Changing a nanobody against a bacterial Rieske domain protein

The target is a Rieske domain-containing protein from bacteria: MFVAVFPIEDLPPGRSAVVEVGGEEIALFNVKGEIFAIENACPHAGAALGRGDLCEESGTVACPWHGWSIDVRSGACRSDVARVRTFPVRIEGGEILVGLAGEG

The starting nanobody, numbered sequentially along its chain: DVQLVESGGGLVQAGGSLRVSCAASGRTSIIYAVGWFRQAPGKEREFVAAIGWYGGRTYYADSVKGRFTISRDSAKNTVYLQMNSLKPEDTAVYYCAAIDIFRSGDKNDPSSYAYWGQGTQVTVSS

Computed backbone of the complex, before any changes:
Amino acid sequence: MFVAVFPIEDLPPGRSAVVEVGGEEIALFNVKGEIFAIENACPHAGAALGRGDLCEESGTVACPWHGWSIDVRSGACRSDVARVRTFPVRIEGGEILVGLAGEG
Amino acid sequence: DVQLVESGGGLVQAGGSLRVSCAASGRTSIIYAVGWFRQAPGKEREFVAAIGWYGGRTYYADSVKGRFTISRDSAKNTVYLQMNSLKPEDTAVYYCAAIDIFRSGDKNDPSSYAYWGQGTQVTVSS
């Protein structure tokens, strides 16, 4: 199920945002015009990934508390012990839509 | 970019009810959450209630749980605070505030809020 959140013009390249929708806190990242969505809580201590430093070149965000690098496309952490969930993203009519498939 | 305007304040007898409203305009798409704070003379501003903009999850200070209800009308971009069983200690200026999606912080912390209304006075007489 896809839910519209906000216009893509509000999230230009290199920017991050957080939304709370469908019981999920989701971090959104614009990497060179592409929007990626991951769960906002860093696996280790729950720090807000949407407040971390986004590197557009590598497509990674650094956790604001410990600097752990998370790939925003795959959800892979620098350590493979923990991964963050990813959410599908669509752009329709200039709106960002996030897929809320199957996690509760 | 976001403007917030409170309304609905006034004078009410103890035990009575009052509803205050917060109308949001401007770039309302960037709102993450809306909160109500209040400040009585000589006191610090305190958290009352908050609601998530897209998800609608609600949060309440212990002092108002069971008496106050926060809700949102998404069609009108308006957040309501229904205040029942009012007490003289609820007397305060009530402020509406918003957290934007770029800050996303603790909803009970006023420093998380980027946008503030001008406030509406609620006075509860004994």
């Amino acid at each position: 199920m896809f839910v519209a959140v906000f216009p893509i013009e509000d999230l230009p390249p290199g920017r991050s945002a957080v939304v709370e929708v469908g019981g999920e806190e989701i971090a959104l990242f614009n990497v060179k015009g592409e929007i990626f969505a991951i769960e906002n809580a860093c696996p280790h201590a729950g720090a807000a990934l949407g407040r971390g430093d986004l590197c557009e070149e590598s497509g990674t965000v650094a956790c604001p508390w410990h600097g752990w690098s998370i790939d925003v496309r795959s959800g892979a952490c620098r350590s493979d012990v923990a991964r963050v969930r990813t959410f599908p993203v669509r752009i329709e009519g200039g709106e960002i839509l996030v897929g809320l498939a199957g996690e509760g | 970019d976001v403007q917030l305007v409170e309304s609905g304040g006034g004078l009410v007898q103890a035990g009575g009810s009052l509803r205050v409203s917060c109308a949001a305009s401007g770039r309302t798409s960037i709102i993450y959450a809306v909160g109500w704070f209040r400040q009585a003379p000589g006191k610090e501003r305190e958290f009352v209630a908050a609601i998530g903009w897209y998800g609608g999850r609600t949060y309440y200070a212990d002092s108002v749980k069971g008496r106050f209800t926060i809700s949102r009308d998404s069609a009108k971009n308006t957040v309501y605070l229904q205040m029942n069983s009012l007490k003289p200690e609820d007397t305060a200026v009530y402020y509406c505030a918003a957290i934007d999606i770029f800050r996303s912080g603790d909803k009970n912390d006023p420093s998380s809020y980027a946008y503030w209304g001008q406030g509406t006075q609620v006075t509860v007489s004994s």

All structures here are computed, and each outcome comes from a model's assessment of the predicted interface rather than from a measurement.

1. Arg103Glu, in the binder's CDR3, ranks higher than the starting design. The arginine meets the target's Arg51 through a backbone hydrogen bond, placing two positive residues together. Glutamate forms a salt bridge with Arg51 instead, and this charge pairing probably outweighs the loss of packing between binder Tyr54 and target Val21. The variant becomes the running best.

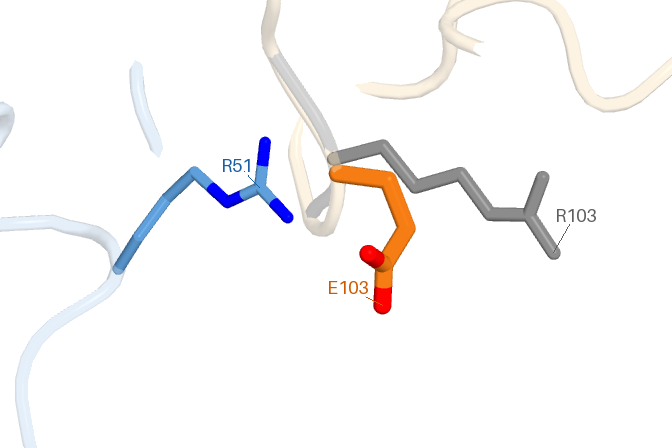
Arg103Glu is shown beside target Arg51, with the old side chain gray, the new one orange and target residues blue, as in every close-up. Dashes in these pictures mark polar contacts in a single prediction; the text follows the consensus of the predictions, so the two can differ.

2. Gly55Val, in CDR2, is strongly disfavored by the calculation. The glycine makes a backbone-to-backbone hydrogen bond with Glu20, on a target strand, and with valine the model cannot place the binder reliably. Glycine can adopt backbone angles that other residues find costly, and this pairing may depend on them.

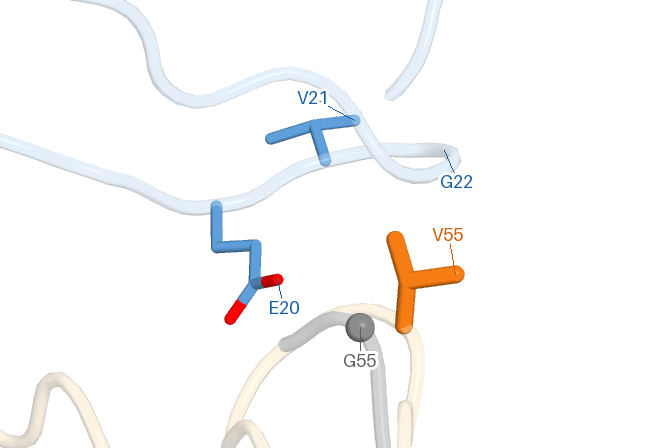
Gly55Val is shown with target Glu20, Val21 and Gly22.

3. With Ile30Trp in CDR1, the binder is much less likely to bind, by the model. The isoleucine only grazes target Asp10, yet tryptophan leaves no dependable binding pose. So light a contact does not explain the drop, though the large ring may disturb the loop's shape.

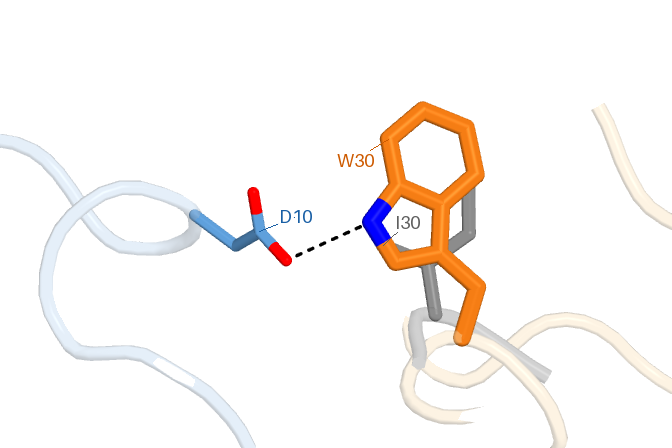
Ile30Trp is shown next to target Asp10.

4. Ile101Leu, in CDR3, ranks far lower than the running best. The isoleucine rests against target Phe6 and Ala17 while its backbone hydrogen-bonds to that of Val18. Leucine is equally large and nonpolar, but gives no convincing complex. Isoleucine branches closer to the backbone and favors extended conformations, which may suit pairing with a strand.

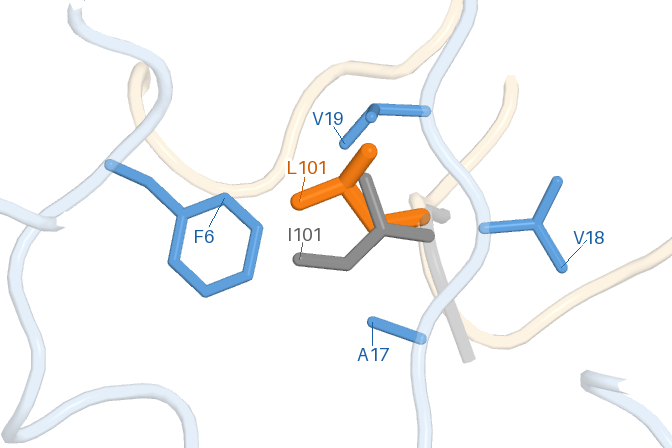
Ile101Leu is shown among target Phe6, Ala17, Val18 and Val19.

5. Ser29Asp and Tyr32Leu in CDR1, with Tyr54Trp in CDR2, are heavily disfavored. In the running best, Ser29 hydrogen-bonds to target Asp10, Tyr32 covers Val18 through Glu20 and bonds to Glu25, and Tyr54 lies on Val5 and bonds to its backbone. The variant has no reliable pose. Aspartate could repel Asp10, and both tyrosine hydroxyls are gone, but the causes cannot be separated.

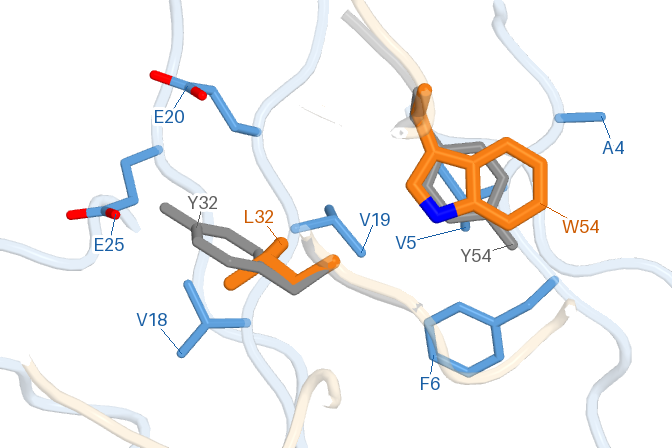
Tyr54Trp and Tyr32Leu are laid onto the earlier design's pose, near target Val5, Val18, Val19, Glu20 and Glu25.

6. Gly55Ala makes the binder far less likely to bind, by the model. Alanine adds just a methyl group where the binder's backbone meets target Glu20, yet the predicted arrangement becomes uncertain. As with valine, lost backbone freedom is a plausible cause.

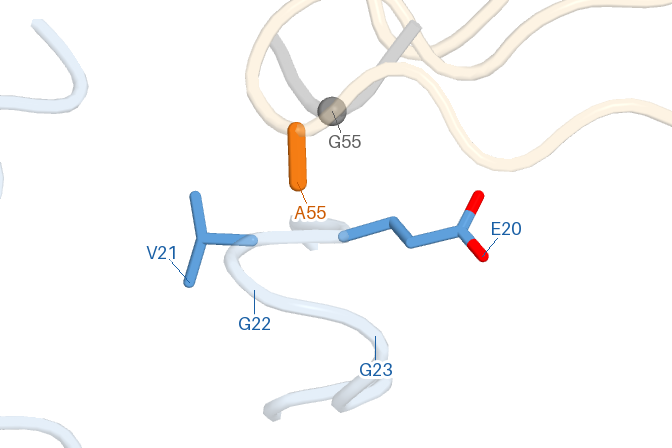
Gly55Ala is shown beside the target stretch from Glu20 to Gly23.

7. Tyr54His and Tyr59Phe in CDR2, with Phe102Ser in CDR3, rank much lower. Histidine shortens the side chain lying on target Val5, phenylalanine lacks the hydroxyl with which Tyr59 can bond to Glu20, and serine removes the ring resting on Arg15 and Ala17. The model finds no settled pose, and any of these changes could contribute.

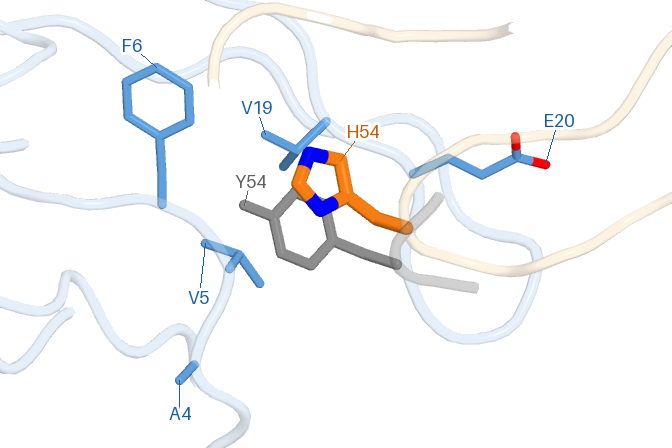
Tyr54His is shown with target Ala4, Val5, Phe6, Val19 and Glu20.

8. Phe102Tyr is favored by the calculation. The ring still lies against target Arg15 and Ala17, and the variant adds a hydrogen bond to the backbone of Asp10, presumably through the new hydroxyl. Elsewhere, binder Ser29 gains packing on target Pro7, and Glu103 gains a backbone hydrogen bond to target Arg51. Adding a polar bond without sacrificing packing likely explains the gain, and this becomes the running best.

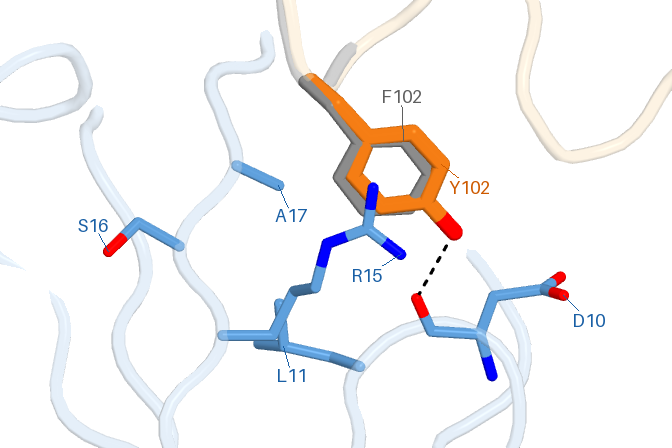
Phe102Tyr is shown with target Asp10, Leu11, Arg15, Ser16 and Ala17.

9. The combination of Ser29Ala, Ile30Val and Gly55Ala is strongly disfavored. Ser29 gives up the hydroxyl that can bond to target Asp10, and Ile30, now resting on that residue, is shortened. No trustworthy pose emerges. Gly55Ala did as much alone in round 6, so this says little about the CDR1 changes.

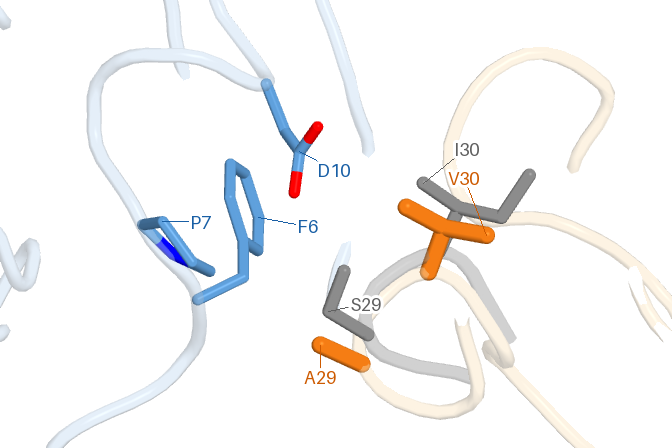
Ser29Ala and Ile30Val are shown near target Phe6, Pro7 and Asp10.

10. Tyr102Glu ranks far below the running best. It removes the ring that lies on target Arg15 and Ala17 and the hydroxyl that reaches toward the backbone of Asp10, and the model no longer settles on a complex. Although glutamate could in principle pair with Arg15, it offers little packing surface and brings negative charge near Asp10. The site appears to prefer an aromatic ring.

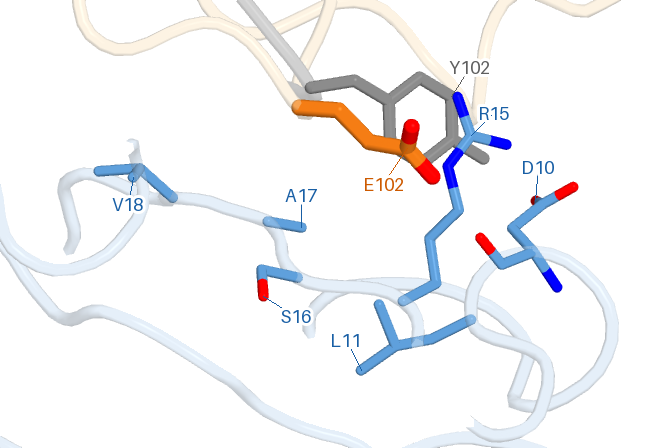
Tyr102Glu is laid onto the earlier design's pose, near target Asp10, Arg15 and Ala17.

11. After Lys107Ile in CDR3, the binder is less likely to bind, by the model. Lysine forms a salt bridge with target Glu20, whereas the shorter, uncharged isoleucine holds no lasting contact. Binder Tyr59 also loses its hydrogen bond to Glu20, and Glu103 its backbone bond to target Arg51. The lysine may therefore help hold Glu20 in place for other partners.

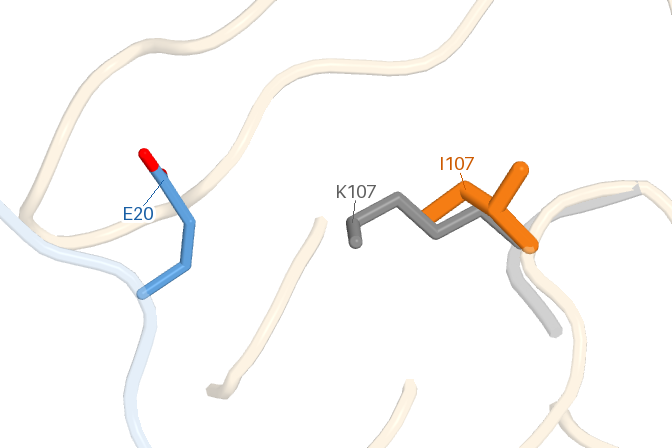
Lys107Ile is shown with target Glu20.

12. The calculation disfavors Tyr59Gly. The tyrosine's hydrogen bond to target Glu20 disappears, and glycine has no consistent contact with the target. The backbone bonds from binder Gly55 to Glu20 and from binder Glu103 to Arg51 go too. Again, removing a partner of Glu20 seems to loosen the surrounding interface.

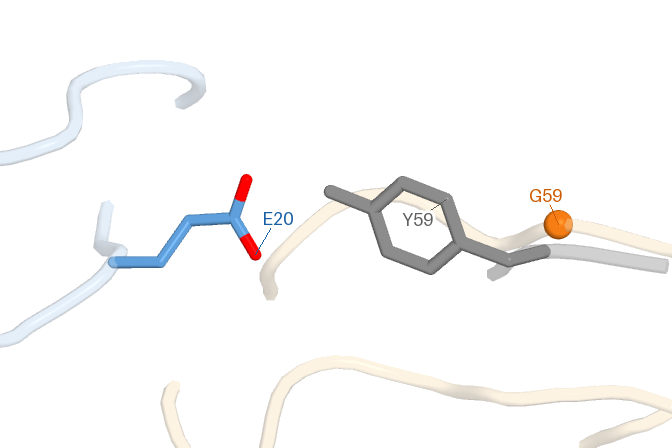
Tyr59Gly is shown with target Glu20.

13. Tyr32Leu, now on its own, ranks much lower. Leucine still touches target Val19 and Glu20, but loses the tyrosine's packing on Val18 and hydrogen bond to Glu25. Binder Ser104 shifts its packing from target Val18 to Arg51, Arg57 stops resting on target Glu20, and Glu103 loses its backbone bond to Arg51. A nonpolar side chain alone seems insufficient where tyrosine supplies both a broad ring and a polar tip.

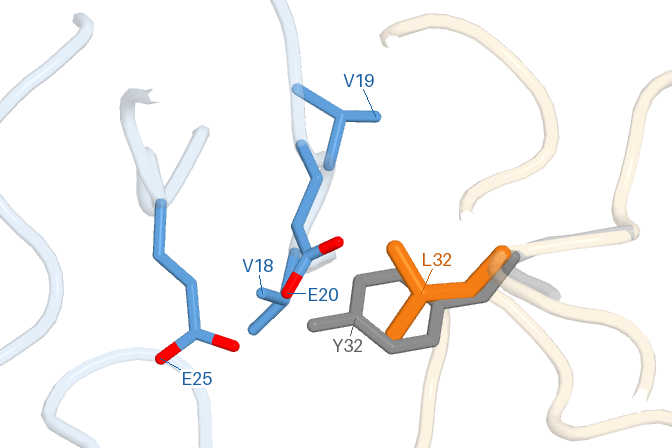
Tyr32Leu is shown against target Val18, Val19, Glu20 and Glu25.

14. Together, Ile30Trp, Tyr54Trp and Tyr102Glu leave the binder much less likely to bind, by the model. They alter the residues lying on target Asp10, on Val5 and Val19, and on Arg15 and Ala17, respectively, and the binder's placement becomes unreliable. The first and last were each very costly alone, so tryptophan at 54 cannot be judged here.

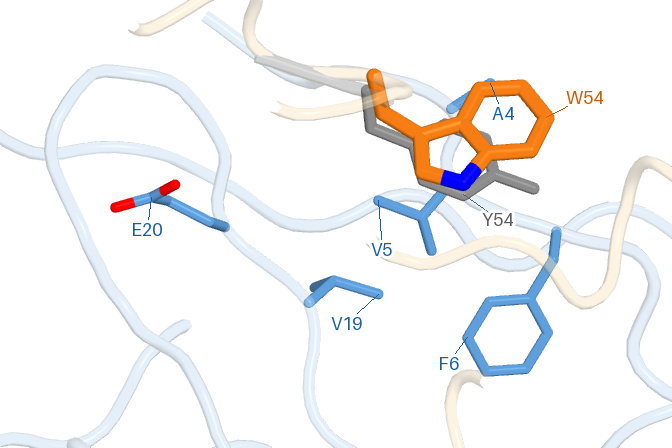
Tyr54Trp is laid onto the earlier design's pose, near target Val5, Phe6, Val19 and Glu20.

15. Gly55Trp ranks lower than the running best. The backbone bond to target Glu20 is lost, but the ring finds a largely nonpolar patch made of Met1, Val3, Val21, Gly22 and Leu100. The penalty is smaller than with alanine or valine, so simple lack of room cannot explain this position. New packing probably repays part of the cost of giving up glycine.

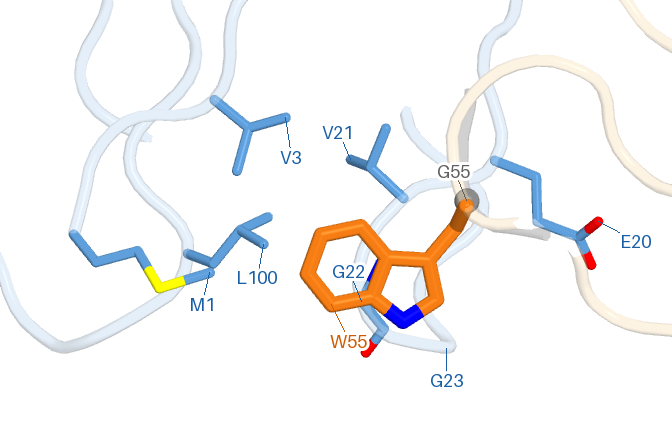
Gly55Trp is shown with target Met1, Val3, Glu20, Val21, Gly22 and Leu100.

16. Ile30Trp, joined by Ile101Pro and Ser104Arg in CDR3, is sharply disfavored, and no credible pose remains. Proline lacks the amide hydrogen that position 101 may need to pair with target Val18. Arginine replaces a small serine that touches Val18 and makes a backbone bond to target Arg51, bringing like charges close. Both are plausible liabilities, but Ile30Trp could account for the result alone.

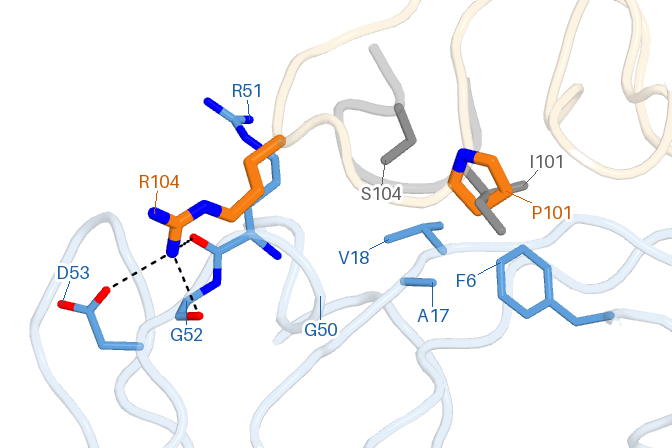
Ile101Pro and Ser104Arg are shown near target Phe6, Ala17, Val18 and Arg51.

17. With Gly52Ser and Tyr54Ile in CDR2 and Glu103Thr in CDR3, the binder is more likely to bind, by the model. Where Gly52 hardly reached target Glu20, serine packs against it and forms a hydrogen bond. Ile54 gives up the tyrosine's bond to the Val5 backbone but contacts target Val21 as well as Val5 and Val19, a good nonpolar match. Thr103 keeps the backbone bond to target Arg51 without the salt bridge. Packing of binder Arg57 on Glu20 and Tyr102 on Ala17 is lost. No single change can take the credit, and all three enter the running best.

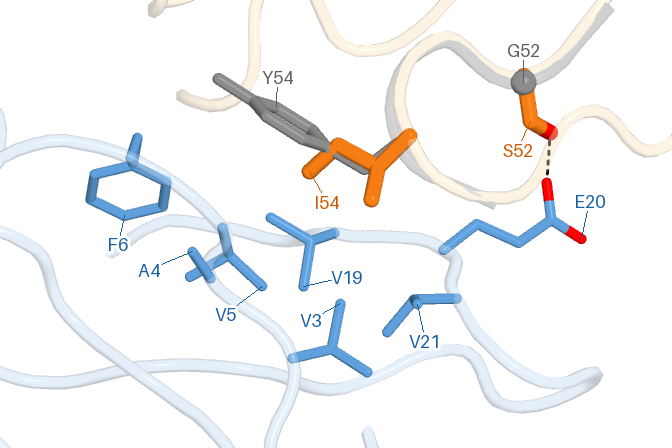
Tyr54Ile and Gly52Ser are shown with target Val5, Val19, Glu20 and Val21.

The round 17 design is the best overall, ranking far higher than the start with a confidently predicted interface. It carries Gly52Ser, Tyr54Ile, Phe102Tyr and Arg103Thr: DVQLVESGGGLVQAGGSLRVSCAASGRTSIIYAVGWFRQAPGKEREFVAAISWIGGRTYYADSVKGRFTISRDSAKNTVYLQMNSLKPEDTAVYYCAAIDIYTSGDKNDPSSYAYWGQGTQVTVSS

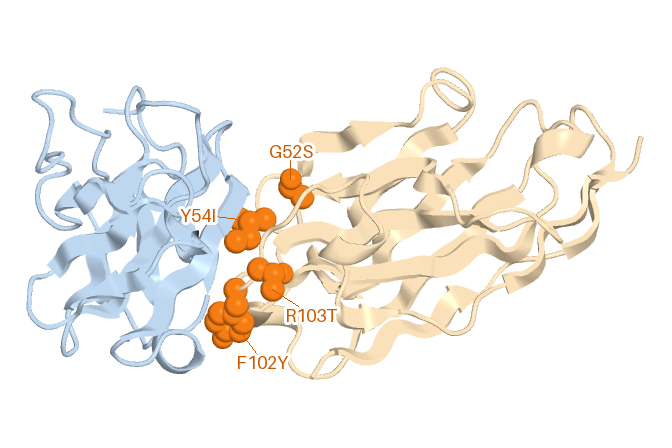
The final complex is shown with the target pale blue, the binder pale orange and the side chains that differ from the start as orange spheres.

The predictions favor a binder that grips the target strand from Ala17 to Val21 by both backbone and side chains. Gly55 and Ile101 supply the backbone pairing, and every replacement tried for them ranks lower. Target Glu20 suits a cluster of hydrogen-bond donors and positive charges, here Ser52, Tyr59, Arg57 and Lys107. Tyrosine is preferred at 32, spanning the strand and reaching target Glu25, and at 102, lying on target Arg15 and bonding to the Asp10 backbone.

Around this core, the best model places nonpolar Ile54 on the target's valines and surrounds target Asp10 with Arg27, Ser29 and Ile30. Facing target Arg51, position 103 does better with glutamate than arginine, though the final threonine shows that the salt bridge is dispensable in that design. The calculations argue against tryptophan at 30, leucine at 32 or 101, glutamate at 102, any tested side chain at 55, and stripping Glu20 of its polar partners.